The binder covered a patch of the bacterial pilus assembly protein PilZ where several strands meet their neighbouring loops. The strands presented hydrophobic side chains, while the loops mixed prolines and phenylalanines with polar and positively charged residues.

PilZ sequence: MEKRGKKRVLKRLSVRFGTQKPDHTAFTHDLSSTGIFLKTTTVFSPNTRLQIELTLPDDKVIHVRGIVMWAKRIPPAFNRVIQKHGMGIHLLDIPDEYKRLIERLHL

Starting minibinder, 80 residues: MEFDPNSPKNLRNQRDYAVMQSNERAAKAIQELKKSDPKEFRRRRKSILRTVRIKYKIYKSLGVRDADIYFRGFKILLSQ

Predicted complex (target, then binder):
């Protein structure tokens, strides 16, 4: 098990995201020191760069950039299977506010 | 953490995304055929299922993400 803060914490935060403008909305499923899992049916291919506005628990909005690592969406035609849709995102140039949030959530 | 788009993990992620898109298109096409031409769908159902089974075996051998989900989803879609 890595000791470099790669632990994931279940936390639902509001997110806006997009390739240029953050015009899509979603919520996080979980967070780590370097990444987020966005729950959304609006997915982009791996290696896509995203602009992200993350609303912290104190309602402060921070801007961060990310790279899509993986994307998952179950075919809509399958109807019966409601599974996790979303993207795993690696964060770039992580703001101190985010680092402090992760530290607080580490309980 | 250094991002490498050509790492084995990232290449697998790209492959899994391409497979996802391919299966999404296939599922949509079957759904549309069932609605627009039910007789043709019934005629093709066995052949489509054979293709689904072949793809499943390939996906499992390559370790493709969600192979079981695609297989079960297509079987249900074809049985309705």
């Amino acid at each position: 098990m890595e000791k470099r803060g790669k632990k994931r914490v279940l936390k639902r935060l509001s997110v806006r995201f997009g390739t240029q403008k953050p015009d899509h909305t979603a919520f996080t499923h979980d967070l780590s020191s370097t990444g987020i899992f966005l729950k959304t049916t609006t997915v982009f291919s791996p290696n896509t760069r995203l602009q992200i506005e993350l609303t912290l628990p104190d309602d402060k909005v921070i801007h961060v950039r990310g790279i899509v690592m993986w994307a998952k969406r179950i075919p809509p035609a399958f109807n019966r299977v409601i599974q996790k849709h979303g993207m795993g995102i690696h964060l770039l140039d992580i703001p101190d506010e985010y680092k402090r949030l992760i530290e607080r959530l580490h309980l | 953490m250094e991002f490498d788009p050509n790492s084995p993990k990232n290449l697998r992620n790209q492959r899994d995304y391409a497979v996802m898109q391919s299966n999404e298109r296939a599922a949509k096409a079957i759904q549309e055929l069932k609605k627009s031409d039910p007789k043709e769908f019934r005629r093709r159902r066995k052949s489509i299922l054979r293709t689904v089974r072949i793809k499943y075996k390939i996906y499992k051998s390559l370790g493709v993400r969600d192979a079981d989900i695609y297989f079960r989803g297509f079987k249900i879609l074809l049985s309705q």

The binder's N-terminal loop lay against PilZ N47, I67 and M69, and its first helix ran from PilZ M69 and P46 to the target loop spanning R73 to F78. Its third helix and the preceding loop met PilZ between A71 and R80. Below, target residues are marked as such, and all others belong to the binder. Every structure and effect on binding came from computational prediction, and none was measured.

## Mutant 1: Q31L and G73L

Together, Q31L and G73L were predicted to weaken binding relative to the starting design, the first parent sequence. In helix 1, L31 kept little of the glutamine's contact with PilZ A77. In helix 3, L73 reached PilZ F78, but contacts with PilZ P46, W70 and P75 were lost elsewhere. Neither edit was retained.

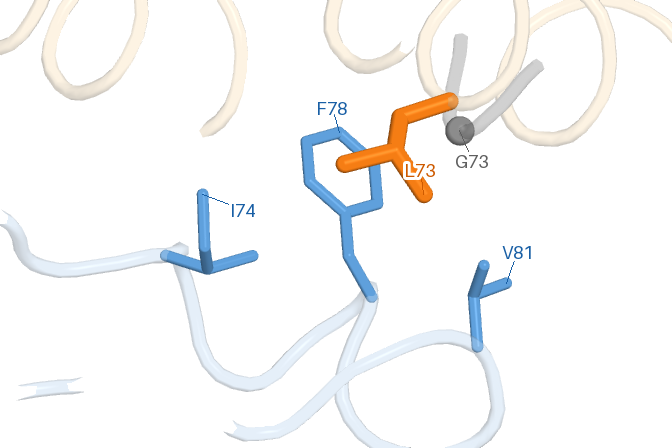
G73L near PilZ I74, F78 and V81, with the old side chain gray, the new one orange and target residues blue. Each close-up shows one of several predicted models, with close polar atoms joined by dashes; some don't hold up in repeat predictions, and the text doesn't count them.

## Mutant 2: F3I

F3I was expected to leave affinity essentially unchanged and was not kept. In the N-terminal loop, isoleucine still rested on PilZ I67 and M69, exchanging PilZ N47 for H90. This hydrophobic patch apparently accepted a branched side chain as readily as a ring.

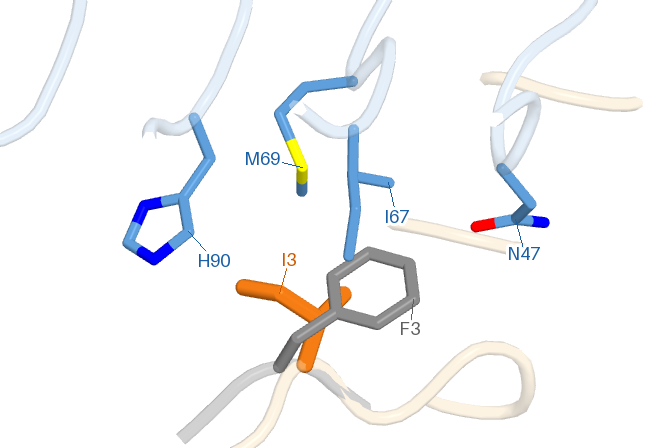
F3I beside PilZ N47, I67, M69 and H90.

## Mutant 3: Y17F

Y17F made little difference to predicted binding, so tyrosine stayed. Either ring extended from helix 1 to PilZ F44, S45, P46 and A71, suggesting that the hydroxyl contributed little.

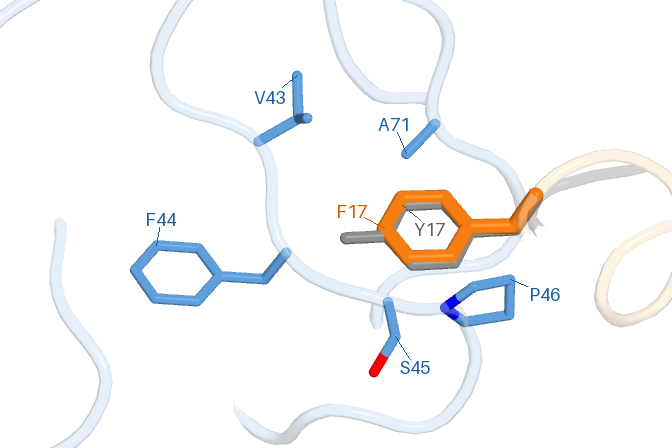
Y17F with PilZ F44, S45, P46 and A71.

## Mutant 4: F3E and E24Y

The combination of F3E and E24Y was predicted to destabilize the complex and was discarded. E3 touched only PilZ M69, bringing charge to a hydrophobic patch. In helix 1, Y24 lay along PilZ R73 to P76 but could not replace the glutamate's salt bridge to PilZ R73. Either edit could have been responsible.

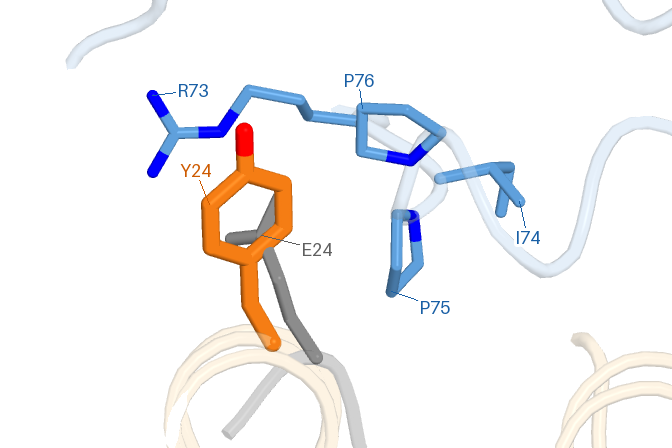
E24Y alongside PilZ R73, I74, P75 and P76.

## Mutant 5: Y17Q

Y17Q was expected to reduce affinity greatly and was rejected. The binder could no longer be placed reliably on its target. Since phenylalanine had been tolerated, the site around PilZ F44 and P46 probably needed a broad nonpolar surface, which glutamine lacks.

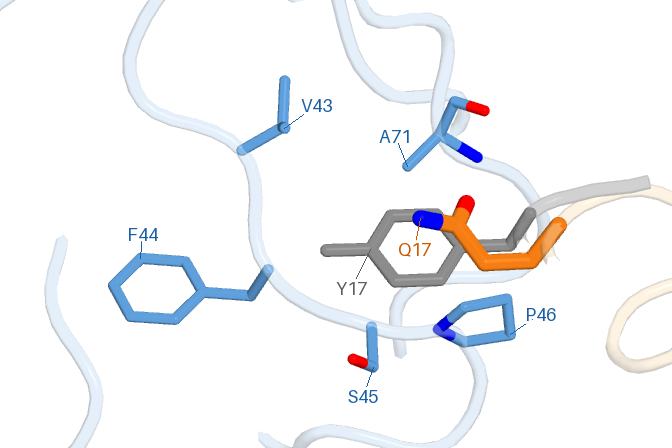
Y17Q with PilZ F44, S45, P46 and A71.

## Mutant 6: F3Y

F3Y was predicted to strengthen binding and entered the parent sequence. The ring remained on PilZ I67 and M69, and the residue now formed a hydrogen bond to PilZ N47. Tyrosine seemed to suit a hydrophobic patch with a polar rim, even though the salt bridge from D66 to PilZ K72 disappeared.

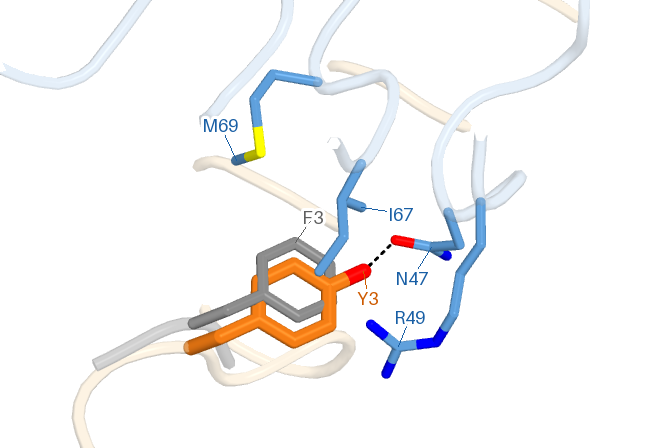
F3Y near PilZ N47, R49, I67 and M69.

## Mutant 7: M20L and I69M

Pairing M20L with I69M was predicted to stabilize the complex, and both were carried forward. In helix 1, L20 retained contact with PilZ R73 but not K72. In helix 3, I69 had touched only PilZ V81, whereas the longer, flexible methionine also reached PilZ P75, F78 and Q83. The D66 salt bridge returned as well. Broader packing plausibly helped, although neither edit was tested alone.

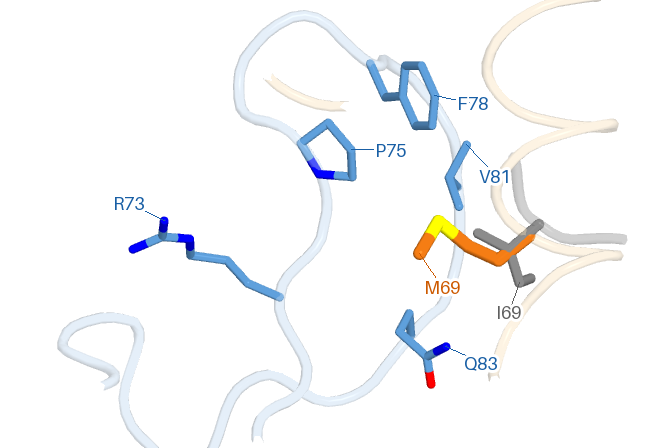
I69M among PilZ P75, F78, V81 and Q83.

## Mutant 8: D66Q

Predicted affinity stayed about level with D66Q, which was not adopted. This loop residue traded its salt bridge to PilZ K72 for packing against that lysine and a hydrogen bond to the backbone of PilZ R73. Its hydrogen bond to PilZ Q83 survived, and the exchange apparently balanced out.

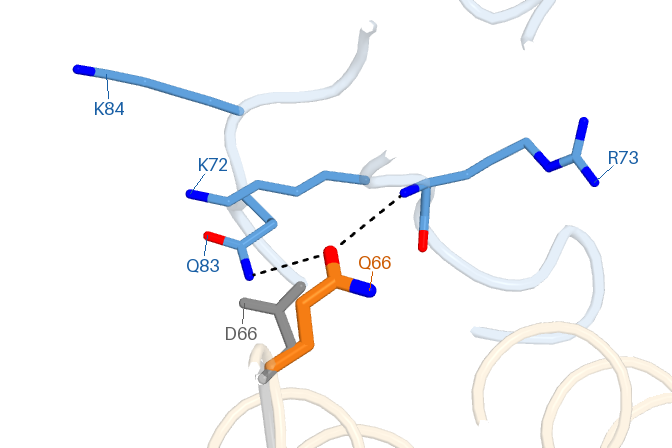
D66Q beside PilZ K72, R73 and Q83.

## Mutant 9: Y3F and L20T

Y3F with L20T was expected to reduce affinity, so the parent sequence stood. F3 lacked the hydrogen bond to PilZ N47, and the short threonine scarcely reached PilZ R73, where leucine had packed. Mutant 6 suggested that the reversion carried a cost, but the share due to L20T remained unknown.

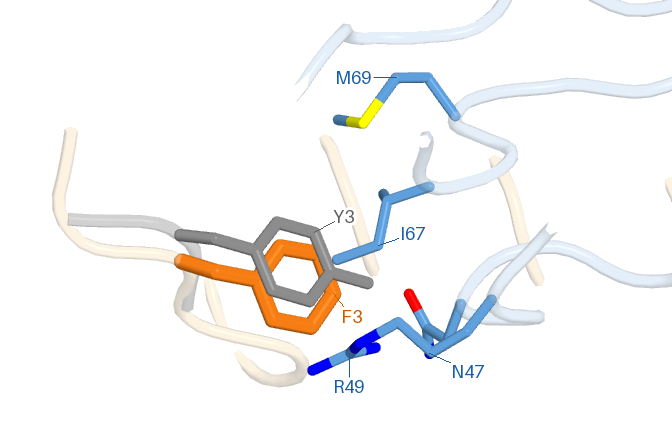
Y3F near PilZ N47, I67 and M69.

## Mutant 10: M1L

M1L had no appreciable effect on predicted binding and was set aside. Neither side chain made a lasting contact with PilZ from the tip of the N-terminal loop.

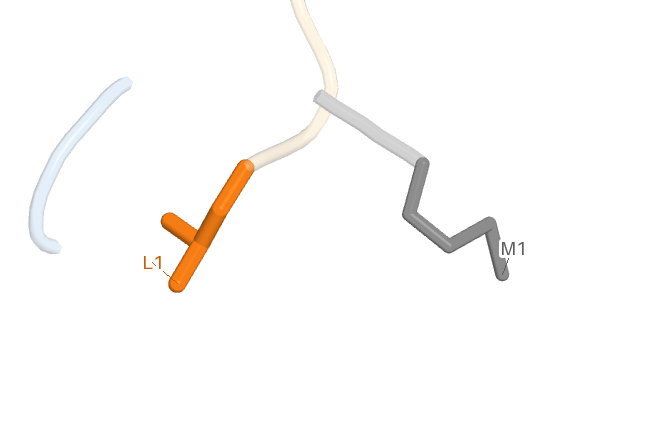
M1L, with the old binder laid onto the new pose and no target residue close enough to draw.

## Mutant 11: E24A

E24A was predicted to destabilize the complex severely, and glutamate was retained. Alanine still touched PilZ P75 but lost both the salt bridge to PilZ R73 and the packing against PilZ P76. Glutamate probably supplied both charge and reach.

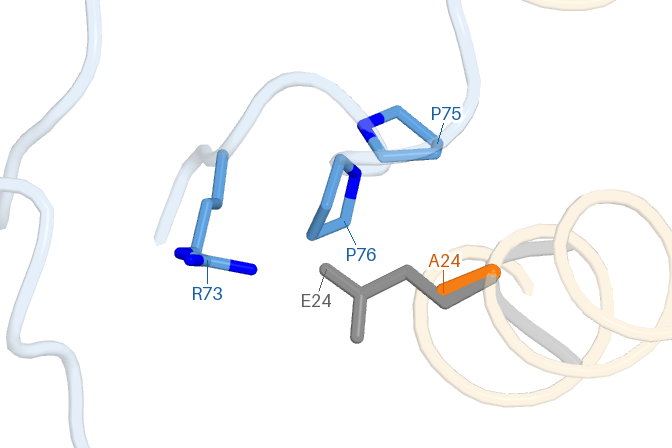
E24A with PilZ R73, P75 and P76.

## Mutant 12: G73L

On its own, G73L was predicted to weaken binding greatly and was dropped. Glycine had only grazed PilZ F78 and V81. Leucine packed against that phenylalanine, but M69 lost PilZ P75 and D66 lost its hydrogen bond to PilZ Q83. The added bulk may have disturbed the seating of helix 3 against the target loop.

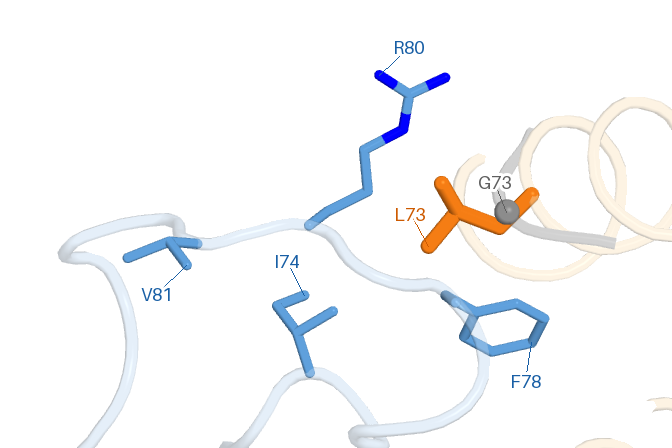
G73L near PilZ I74, F78, R80 and V81.

## Mutant 13: P5H and G73I

P5H and G73I together were expected to reduce affinity sharply, and neither was kept. P5, in the N-terminal loop, had only brushed PilZ N47. No reliable bound arrangement emerged, so new contacts could not be assessed. Crowding at position 73 would agree with mutant 12, although P5H might also have contributed.

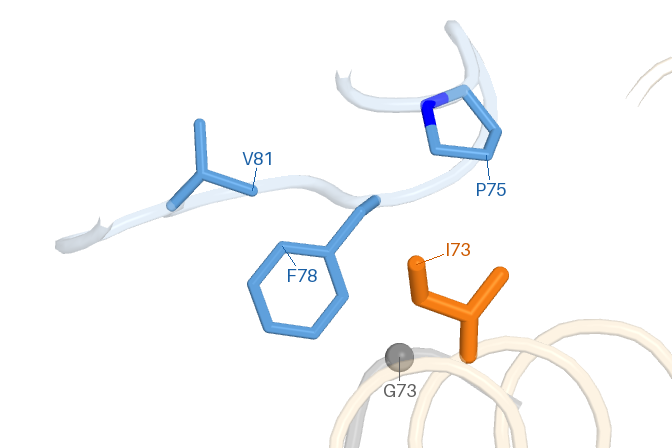
G73I with PilZ P75, F78 and V81.

## Mutant 14: Q31F and I76Y

Introducing Q31F and I76Y was predicted to destabilize the complex greatly, and both were rejected. F31 still met PilZ A77, while position 76 in helix 3 shifted from PilZ R80 to F78 and N79. Meanwhile, E24 lost PilZ P76 and M69 lost PilZ V81. One or both rings may have disrupted the fit around this loop.

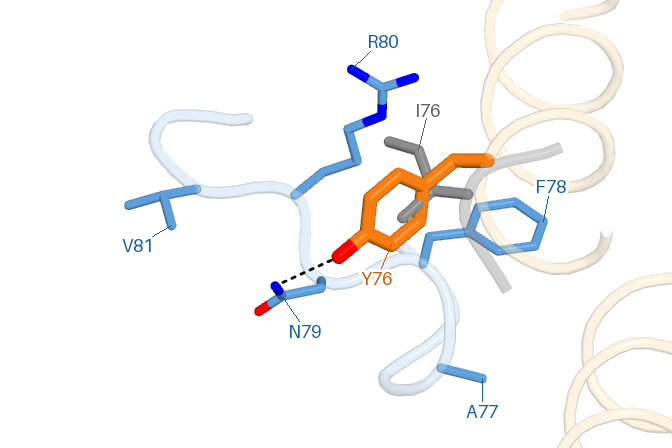
I76Y beside PilZ F78, N79 and R80.

## Mutant 15: N13W

N13W was expected to enhance affinity and joined the parent sequence. This helix 1 position gave up a hydrogen bond to the backbone of PilZ M69 but remained against PilZ M69 and W70, which the large indole probably covered more fully. Elsewhere, N10 gained a hydrogen bond to PilZ N47, and L20 reached PilZ K72 and P75.

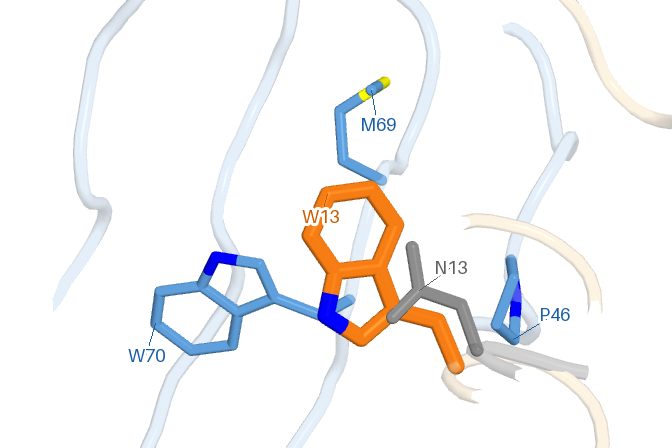
N13W near PilZ P46, M69 and W70.

## Mutant 16: E24L

E24L was predicted to weaken binding drastically and was discarded. The modelled complex was too uncertain to interpret. As with alanine, loss of the charge opposite PilZ R73 was a likely cause, and aliphatic bulk offered no apparent substitute.

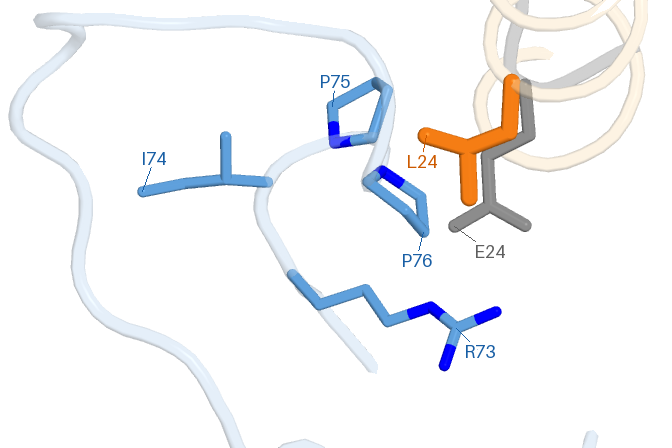
E24L, laid onto the earlier design's pose, with PilZ R73, I74, P75 and P76.

## Mutant 17: Q80F

With Q80F, expected affinity was much the same, and the parent sequence remained. The C-terminal glutamine had hardly reached PilZ N79, and phenylalanine found no consistent partner.

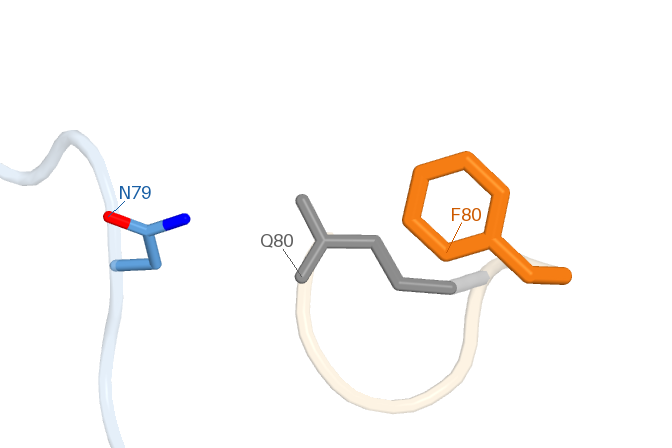
Q80F with PilZ N79.

## Mutant 18: E24Y

E24Y alone was predicted to destabilize the complex and was not adopted. Tyrosine kept contact with PilZ P76 but lost PilZ P75 and the salt bridge to PilZ R73. The bridge from D66 to PilZ K72 also vanished. Charge again seemed important, though the contacts did not explain why tyrosine cost less than alanine or leucine.

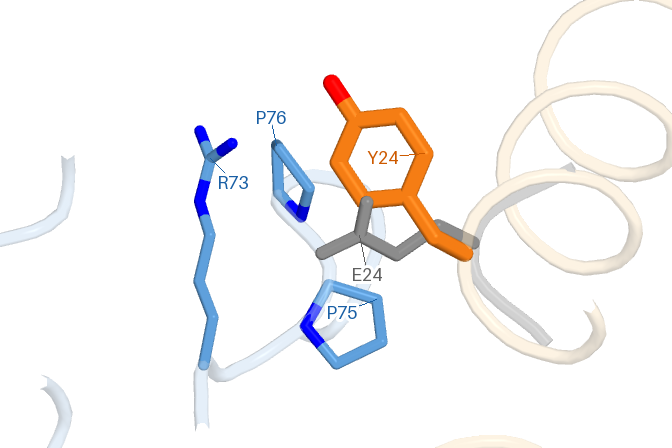
E24Y beside PilZ R73, P75 and P76.

## Mutant 19: Y17F

Repeated on the current parent sequence, Y17F again left predicted binding about the same and was not kept. Contacts with PilZ F44, S45, P46 and A71 persisted, supporting the inference that the ring mattered more than its hydroxyl.

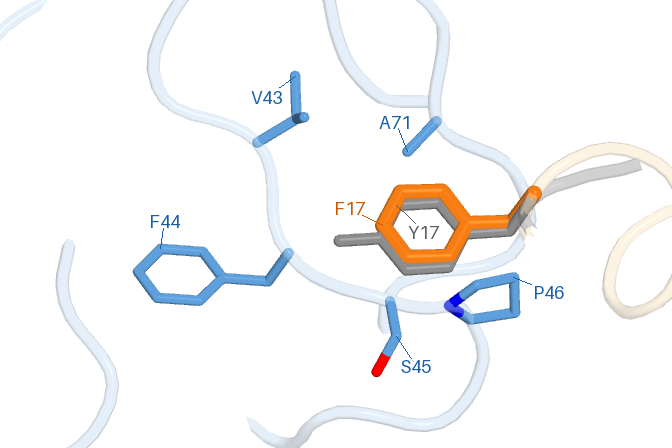
Y17F among PilZ V43, F44, S45, P46 and A71.

## The resulting design

The best design was mutant 15, which carried F3Y, N13W, M20L and I69M. It was predicted to bind far more strongly than the starting design, through a confidently modelled interface.

Final sequence: MEYDPNSPKNLRWQRDYAVLQSNERAAKAIQELKKSDPKEFRRRRKSILRTVRIKYKIYKSLGVRDADMYFRGFKILLSQ

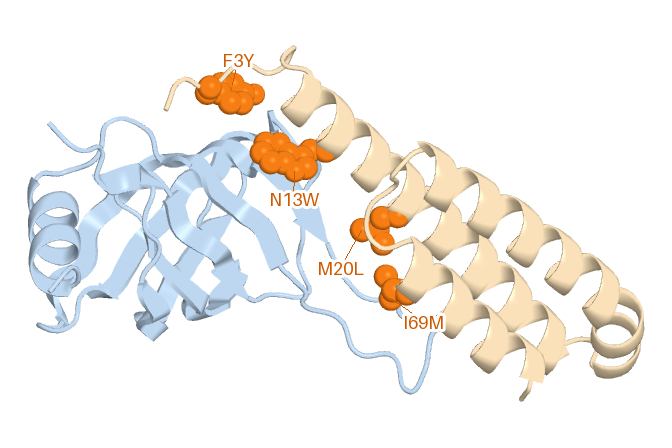
The whole final complex, with PilZ pale blue, the binder pale orange and side chains that differ from the start as orange spheres.

Over the strands and the adjoining loop, the predictions favored three aromatic residues. Tyrosine at position 3 covered PilZ I67 and M69 while hydrogen bonding to PilZ N47, tryptophan at 13 lay on PilZ M69 and W70, and either tyrosine or phenylalanine at 17 fitted the site around PilZ F44 and P46.

Along PilZ K72 to Q83, they favored glutamate at position 24 opposite PilZ R73, together with leucine at 20 and methionine at 69, which were introduced as a pair. Position 66 accepted aspartate or glutamine, and edits at the chain ends made little difference.

The predictions argued against replacing the ring at 17 with glutamine, removing the charge at 24, substituting a bulky residue for glycine at 73, or placing rings at both 31 and 76. Around PilZ F78, added bulk tended to displace existing contacts, so the favored binder packed against this loop while leaving it room.